# Mutating a minibinder against an Acidovorax WG repeat-containing protein

The surface covered by this 72-residue minibinder is a patch of strands and adjoining loops on a WG repeat-containing protein from Acidovorax. The binder meets it mainly with its second strand and its helix. All structures and outcomes here are model predictions, not experimental results.

Target sequence: MTQTASATPCLAKVPLDADRQAYALLIVHADRAIAPQPALRQVVEFESTPHGGFISAAQAHDGGWGYINEQGQWLVPPTLDNARGFTEDGVARFCRAGRWGYLNLLGQEVIAPQFDDARPLRNGLAAVKTGPHAWRIIDLQGQFTCAATFADLGNFGAVGLAPAQPWDPDRGLPLWGYVDHRGQ

Starting binder sequence: MSEEVTVETVDDGVEEGDELLVSFSFRVLSSAKDSIVNVVLDFLRSYGLLAKIEVVTRGEITTVYVRVYRRR

The two are predicted to dock like this:
């Protein structure tokens, strides 16, 4: 006989100061409550996982970023330089030692930290910075989808297009356009 | 068939002028309500915060309403 656990736990974030630099987190399940200690500096919104649990990027009181579950346990220890929430593709960008990569809803690295900067991975595509004025397009496996390099490259939207600014030092003000995964 | 509803309140000494920081509510098993409310109170008190809590029990499900205050 399997007892049905409560559906979604309640998450309460209690601000501890007027400038909202720290929050006390309370997680309430149907049969118990958990108050992780010490207080967190920040918590991003919990996202559901395929296993029926929840995961959130969070910043520990000492400033390190990681990912916590609905039990208040760190799935990814709070030693990252930065961490962001998950997209619909089930991946989140994070920064370790100045380099950006992506991890999944289990906290596993799917693209090792290697980029100078990274944008959200959506609809199977992301913009990543490989050097000065050098943004490129990657897929879910971290593979470059084309040879093109852009001075700047924005977020890919639902139709697989992102705003792009080509690198051309000989022309005046560069124009923004939209590109697909082929750079077109 | 009539349902038995009980309402309990906890007021941790909230006064006029205390600053309301946040309100939230949650549903729990009635068998766990007392232990959960105690965890919530201990949690808030450990940060020097005050609470008004309303505990509404209907059958096996209890709803807990929490208002959290800071002394001005």
């Amino acid at each position: 006989m399997t007892q049905t656990a409560s559906a979604t736990p309640c998450l309460a974030k209690v601000p501890l100061d007027a400038d909202r630099q720290a929050y006390a987190l309370l997680i309430v399940h149907a049969d118990r409550a958990i108050a992780p200690q010490p207080a967190l500096r920040q918590v991003v919104e919990f996202e559901s996982t395929p296993h029926g649990g929840f995961i959130s990027a969070a910043q520990a009181h000492d400033g390190g970023w990681g990912y916590i579950n609905e039990q208040g346990q760190w799935l990814v220890p709070p030693t990252l330089d930065n961490a962001r929430g998950f997209t619909e593709d089930g991946v989140a960008r994070f920064c370790r030692a100045g380099r950006w990569g992506y991890l999944n809803l289990l906290g596993q690295e799917v693209i090792a930290p290697q980029f100078d900067d990274a944008r959200p991975l959506r609809n199977g595509l992301a913009a990543v910075k490989t050097g000065p004025h050098a943004w490129r397009i990657i897929d879910l496996q971290g593979q470059f989808t084309c040879a093109a390099t852009f001075a700047d490259l924005g977020n890919f939207g639902a139709v697989g297009l992102a705003p792009a600014q080509p690198w051309d030092p000989d022309r005046g003000l560069p124009l923004w356009g939209y590109v697909d995964h082929r750079g077109q | 068939m009539s349902e038995e509803v009980t309402v309990e309140t906890v007021d941790d000494g909230v006064e006029e002028g205390d600053e309301l920081l946040v309100s939230f509510s949650f549903r729990v098993l009635s068998s766990a309500k007392d232990s959960i409310v105690n965890v919530v109170l201990d949690f808030l008190r450990s940060y020097g915060l005050l609470a008004k809590i309303e505990v509404v029990t209907r059958g096996e499900i209890t709803t807990v309403y929490v208002r959290v205050y800071r002394r001005r």

Each variant is made from, and compared with, the working design, meaning the best so far. Mutations always lie in the binder, and target residues are labelled as such.

## p.Ile36Leu/p.Phe43His

In the helix, Ile36 rests on target Asp31 and Arg32, and Phe43 on target Val14, Ala24, Leu25, Leu26 and Ala35. The mutations are predicted to destabilize the complex severely. No reliable pose emerges. Polar histidine plausibly suits the greasy patch poorly, though Leu36 may also contribute.

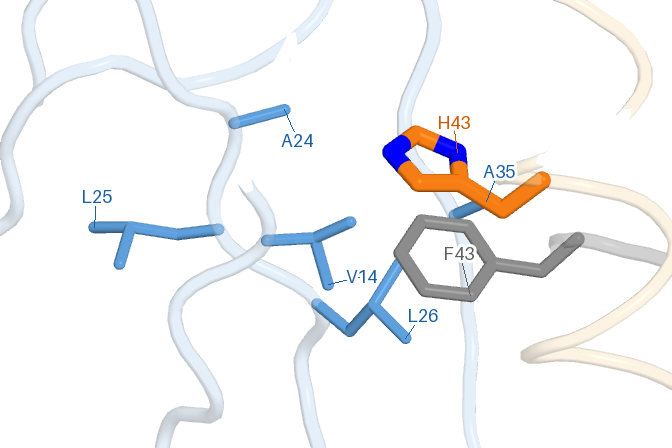
p.Phe43His beside target Val14, Ala24, Leu26 and Ala35, with the old side chain gray, the new one orange and target residues blue. These views use one predicted model apiece and draw its polar contacts as dashes; some don't hold up in repeat predictions, and the text doesn't count them.

## p.Arg27Met/p.Ile36Leu

Strand residue Arg27 grazes target Ala30, while Ile36 lies against target Asp31 and Arg32. Predicted binding is worse than that of the working design. Met27 stays peripheral. Leu36 keeps its partners and adds target Ala33, but binder Phe24 loses target Leu26. Leucine's different branching may shift the fit, although it is not tested alone.

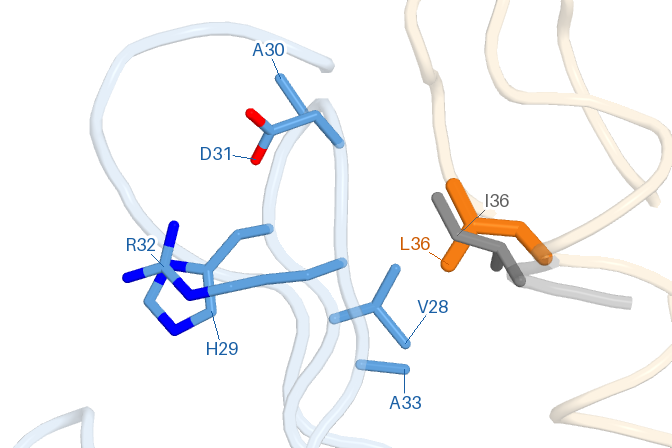
p.Ile36Leu near target Asp31, Arg32 and Ala33.

## p.Glu8Thr/p.Leu29Lys

Glu8, in the first strand, has no lasting target contact. Leu29, in the second, touches target Ala30 and shares a backbone hydrogen bond with it. This variant likely ranks alongside the working design. Thr8 remains free and Lys29 keeps both interactions, as expected when the hydrogen bond needs only main-chain atoms.

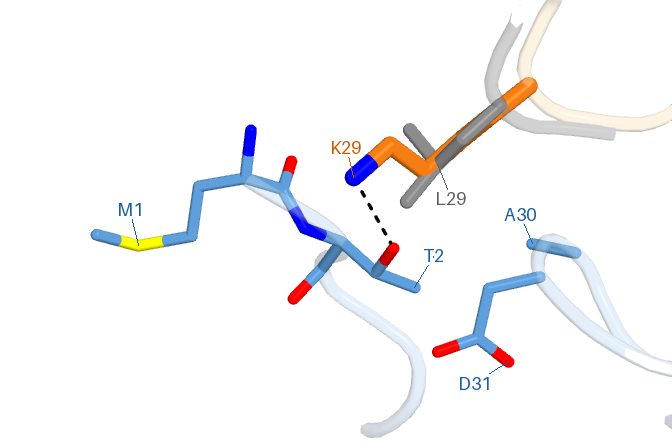
p.Leu29Lys near target Ala30 and Asp31.

## p.Leu29Arg/p.Ile36Arg

Leu29 pairs with target Ala30, and Ile36 covers target Asp31 and Arg32. The modelled association is strongly disfavored relative to the working design. The binder finds no dependable placement. Since position 29 accepts lysine, suspicion falls on Arg36, which puts a long, charged group where a compact hydrocarbon sat.

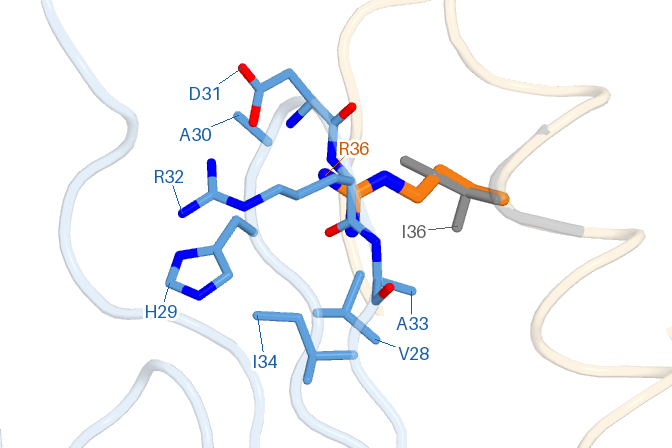
p.Ile36Arg laid onto the earlier design's pose, near target Asp31 and Arg32.

## p.Tyr47Phe/p.Val68Leu

Helix residue Tyr47 contacts target Leu16, Ala24 and Ala39 and hydrogen-bonds to target Gln37. Val68, in the fourth strand, skims target Val14. After these mutations, predicted affinity is lower. Phe47 loses target Gln37 and Ala39, while Leu68 takes over from binder Val22 against target Val14. The missing hydroxyl is a plausible cause.

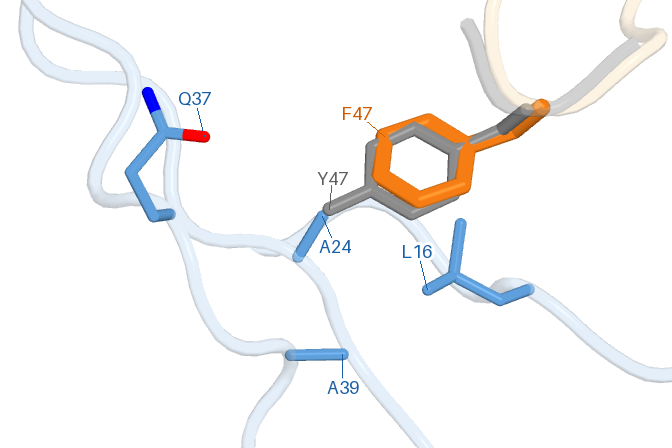
p.Tyr47Phe with target Leu16, Ala24, Gln37 and Ala39.

## p.Val39Glu/p.Asp42Ser

On the helix, Val39 touches target Ala33, and Asp42 has no steady partner. The pair produces equivalent binding in the model. Glu39 still meets target Ala33, and Ser42 stays free. Position 39 is probably open enough for a carboxylate to reach water.

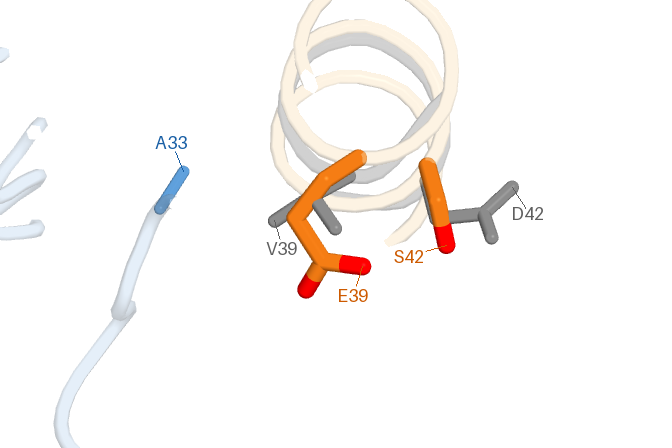
p.Val39Glu/p.Asp42Ser with target Ala33.

## p.Val22Glu/p.Asp42Ser

Val22, in the second strand, sits on target Val14, whereas Asp42 is off the interface. The predicted stability of the complex is essentially unchanged. Glu22 turns to target Pro15, and binder Phe24 and Leu44 close on target Val14, which may compensate for the lost valine.

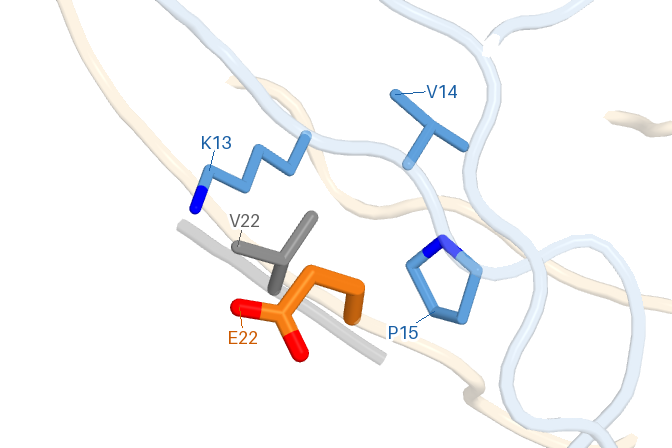
p.Val22Glu beside target Lys13, Val14 and Pro15.

## p.Val28Thr/p.Leu49Tyr

Strand residue Val28 leans on target Ala30, and loop residue Leu49 brushes target Val14 and Leu16. Computed binding falls below that of the working design. Tyr49 contacts target Val14 and hydrogen-bonds to the backbone of target Pro15. However, Thr28 only grazes the target, and binder Tyr47 loses target Ala39. Either disturbance could outweigh the new bond.

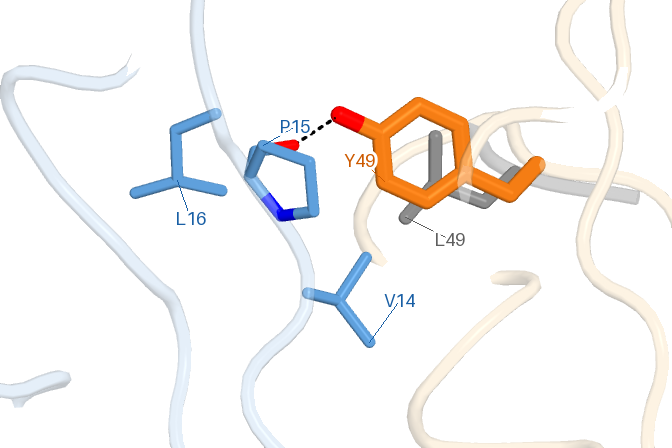
p.Leu49Tyr with target Val14, Pro15 and Leu16.

## p.Leu29Val/p.Ile36Lys

Leu29 lies along target Ala30, and Ile36 against target Asp31 and Arg32. As a binder, this variant is predicted to rank far below the working design. No trustworthy pose results. Valine generally suits strands, so lysine is the likelier cause. The nearby target aspartate apparently does not make a positive charge welcome at position 36.

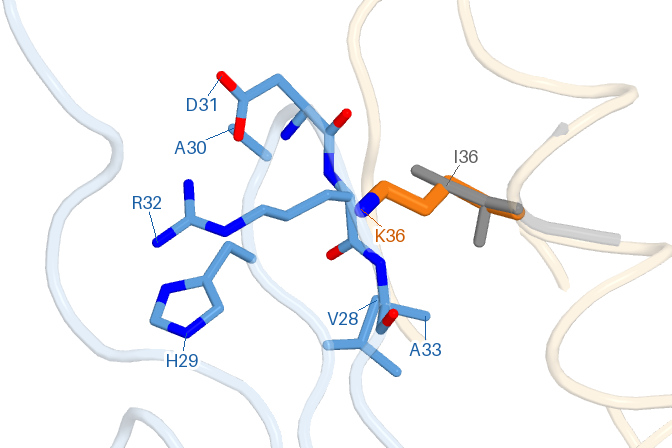
p.Ile36Lys laid onto the earlier design's pose, near target Asp31 and Arg32.

## p.Phe26Ala/p.Val28Tyr

Along the second strand, Phe26 spans target Cys10 and Val28, and binder Val28 meets target Ala30. Association is predicted to be less favorable. Both replacements keep those partners, but binder Ile36 trades target Asp31 for target Val28. Alanine covers much less surface than an aromatic ring, and Tyr28 may be poorly placed to make up the difference.

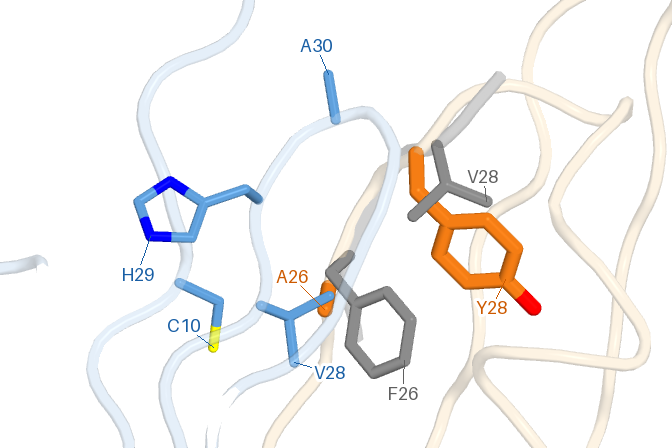
p.Phe26Ala/p.Val28Tyr with target Cys10, Val28 and Ala30.

## p.Ile36His/p.Phe43Leu

Ile36 adjoins target Asp31 and Arg32, and Phe43 fills the patch around target Val14 and Leu26. The expected affinity is much lower. The model settles on no convincing arrangement. Every replacement of Ile36 so far accompanies a loss, so histidine is suspect and leucine at position 43 cannot be judged separately.

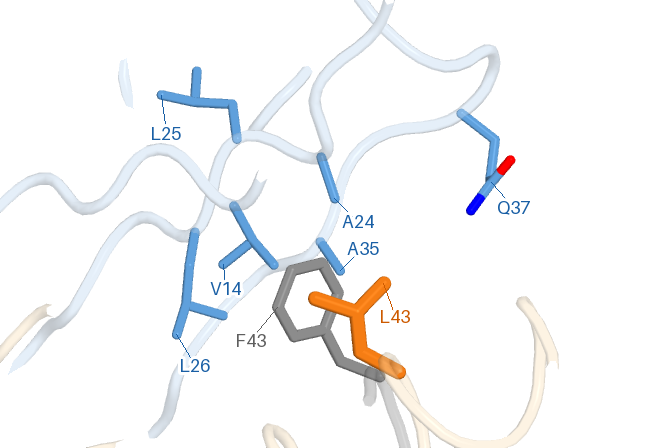
p.Phe43Leu among target Val14, Ala24, Leu26 and Ala35.

## p.Phe26Val/p.Tyr47Phe

Phe26 covers target Cys10 and Val28, while Tyr47 bonds to target Gln37 and contacts target Leu16, Ala24 and Ala39. These mutations produce looser predicted binding. Val26 no longer reaches target Cys10, and Phe47 again gives up target Gln37 and Ala39. New contacts elsewhere apparently cannot offset losses at both ends of the site.

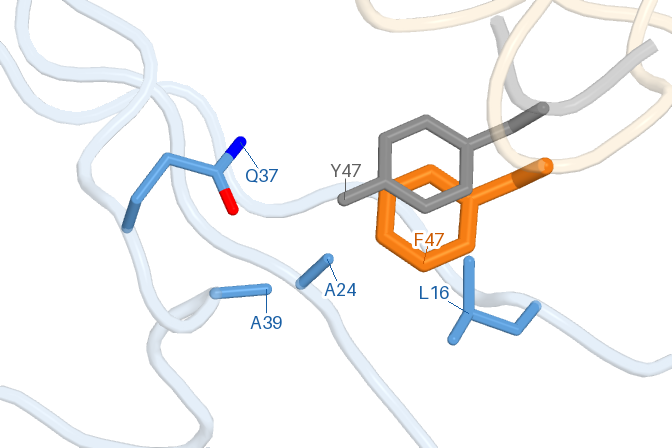
p.Tyr47Phe near target Leu16, Ala24, Gln37 and Ala39.

## p.Val22Gln/p.Ser25Phe

In the second strand, Val22 contacts target Val14, and Ser25 just reaches target Cys10. The modelled complex is about as stable as before. Gln22 touches target Pro15 and hydrogen-bonds to the backbone of target Lys13, while binder Val68 moves onto target Val14. Phe25 remains marginal. Neighbors again seem to cover for a polar residue at position 22.

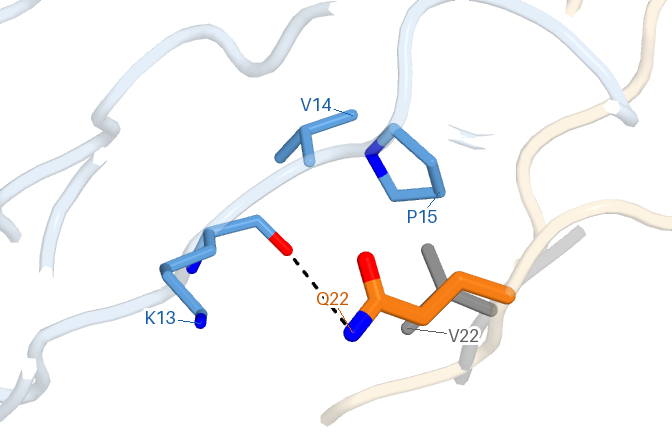
p.Val22Gln with target Lys13, Val14 and Pro15.

## p.Phe43Met/p.Arg70Gln

Phe43 lies on target Val14, Ala24, Leu25, Leu26 and Ala35. Arg70, in the fourth strand, skirts target Leu16, Asp17 and Ala18. Predicted binding is better than that of the working design, and both mutations are carried forward.

Met43 keeps only target Leu26 and Ala35. Gln70 settles against target Asp17 and hydrogen-bonds to the backbone of target Ala18, while binder Leu21 gains target Pro15, Leu16 and Asp17. The gain may come from this closer hold on the target loop, with flexible methionine allowing the adjustment, but neither mutation is isolated.

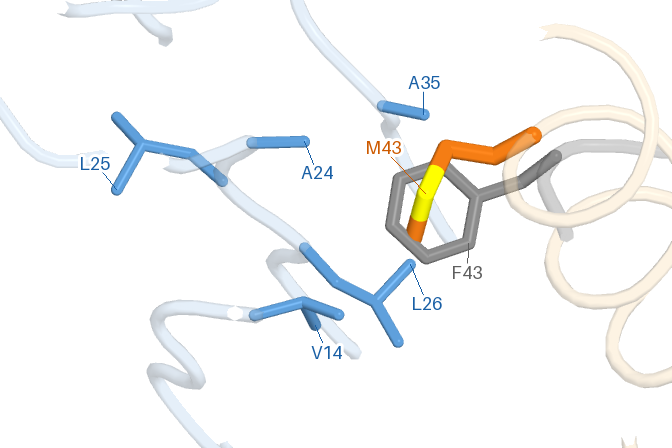
p.Phe43Met with target Val14, Ala24, Leu26 and Ala35.

## p.Ala32Lys/p.Ser46Phe

Loop residue Ala32 touches target Asp31, and helix residue Ser46 lightly meets target Gln37. The variant is expected to rank level with the working design. Lys32 stays on target Asp31 and Phe46 rests on target Gln37, while binder Leu21 loses target Leu16. Added bulk at these probably exposed positions seems to matter little.

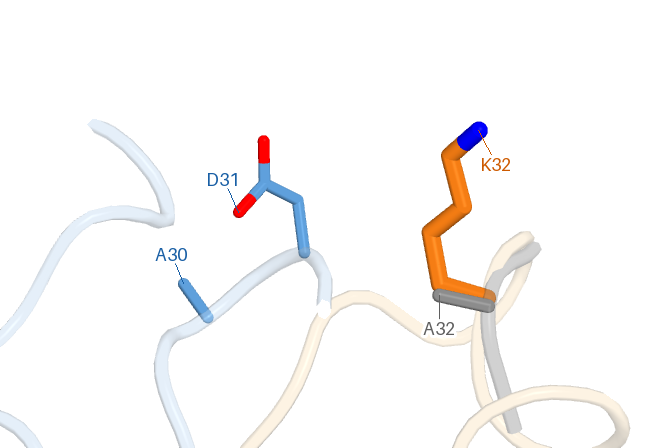
p.Ala32Lys near target Ala30 and Asp31.

## p.Phe26Leu/p.Ser46Asp

Phe26 bridges target Cys10 and Val28, and Ser46 sits at the fringe of target Gln37. The computed association is weaker than for the working design. Asp46 stays peripheral. Leu26 loses target Cys10, and binder Val28 and Ile36 slip from target Ala30 and Asp31, respectively. Like alanine and valine, leucine seems an inadequate substitute for the ring.

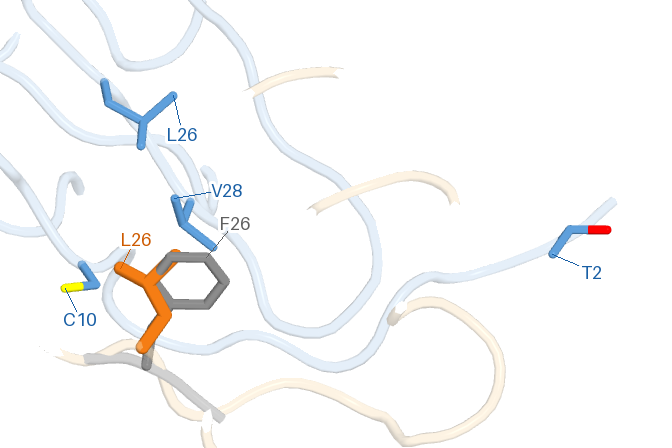
p.Phe26Leu with target Cys10, Leu26 and Val28.

## p.Ala32Gly/p.Val39Phe

Ala32 contacts target Asp31 from the loop, and Val39 contacts target Ala33 from the helix. Predicted affinity is higher, and this variant becomes the working design.

Gly32 makes no steady contact, but Phe39 spreads across target Leu26, Ala33, Ile34 and Ala35, as binder Met43 releases target Ala35. The ring probably buries nonpolar surface that neither valine nor glutamate covers. Glycine may also help by freeing the loop, so the credit cannot be divided.

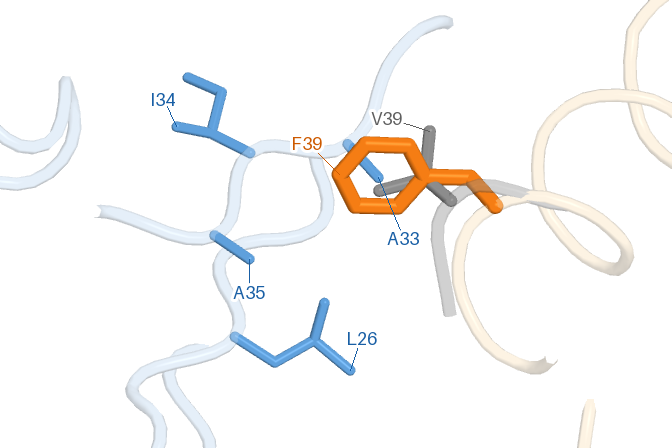
p.Val39Phe with target Leu26, Ala33, Ile34 and Ala35.

## p.Phe26Tyr/p.Ile61Thr

Phe26 rests on target Cys10 and Val28, while Ile61, in the fourth strand, has no persistent partner. The mutations give comparable predicted binding and are not kept. Tyr26 preserves both contacts, Thr61 grazes target Ala5, and binder Phe39 loses target Leu26. The result suggests that an aromatic ring is what counts at position 26.

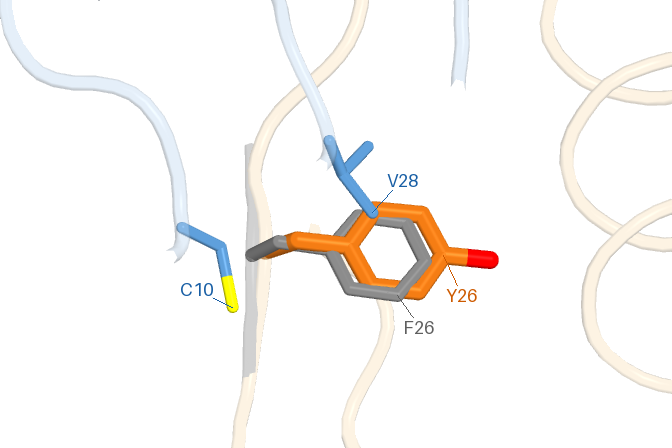
p.Phe26Tyr with target Cys10 and Val28.

## The final design

The best design carries p.Ala32Gly/p.Val39Phe/p.Phe43Met/p.Arg70Gln. It has a confidently modelled interface and is predicted to bind far better than the starting design.

Final binder sequence: MSEEVTVETVDDGVEEGDELLVSFSFRVLSSGKDSIVNFVLDMLRSYGLLAKIEVVTRGEITTVYVRVYQRR

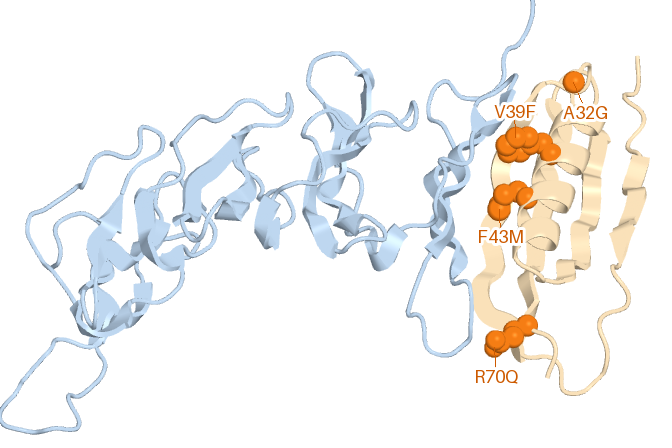
The final complex, with the target pale blue, the binder pale orange and side chains that differ from the start as orange spheres.

## What this target wants from a binder

Along the binder's second strand, the predictions favor nonpolar cover: Phe24 over target Ala12, Val14 and Leu26, phenylalanine or tyrosine at position 26 over target Cys10 and Val28, and valine at position 28 against target Ala30. Position 29 supplies a backbone hydrogen bond and accepts leucine or lysine.

On the helix, they favor Ile36 against target Asp31 and Arg32, with Phe39, Val40 and Met43 gathered around target Leu26. Tyr47 adds a hydrogen bond to target Gln37. At the target loop containing Asp17 and Ala18, they favor binder Leu21 and the neutral, hydrogen-bonding Gln70. Binder positions 22, 32 and 42 appear tolerant.

The predictions argue most strongly against charged or polar residues at position 36, and also against nonaromatic residues at position 26 and removal of the Tyr47 hydroxyl. Because mutations come in pairs, these preferences are inferences, firmest where several variants agree.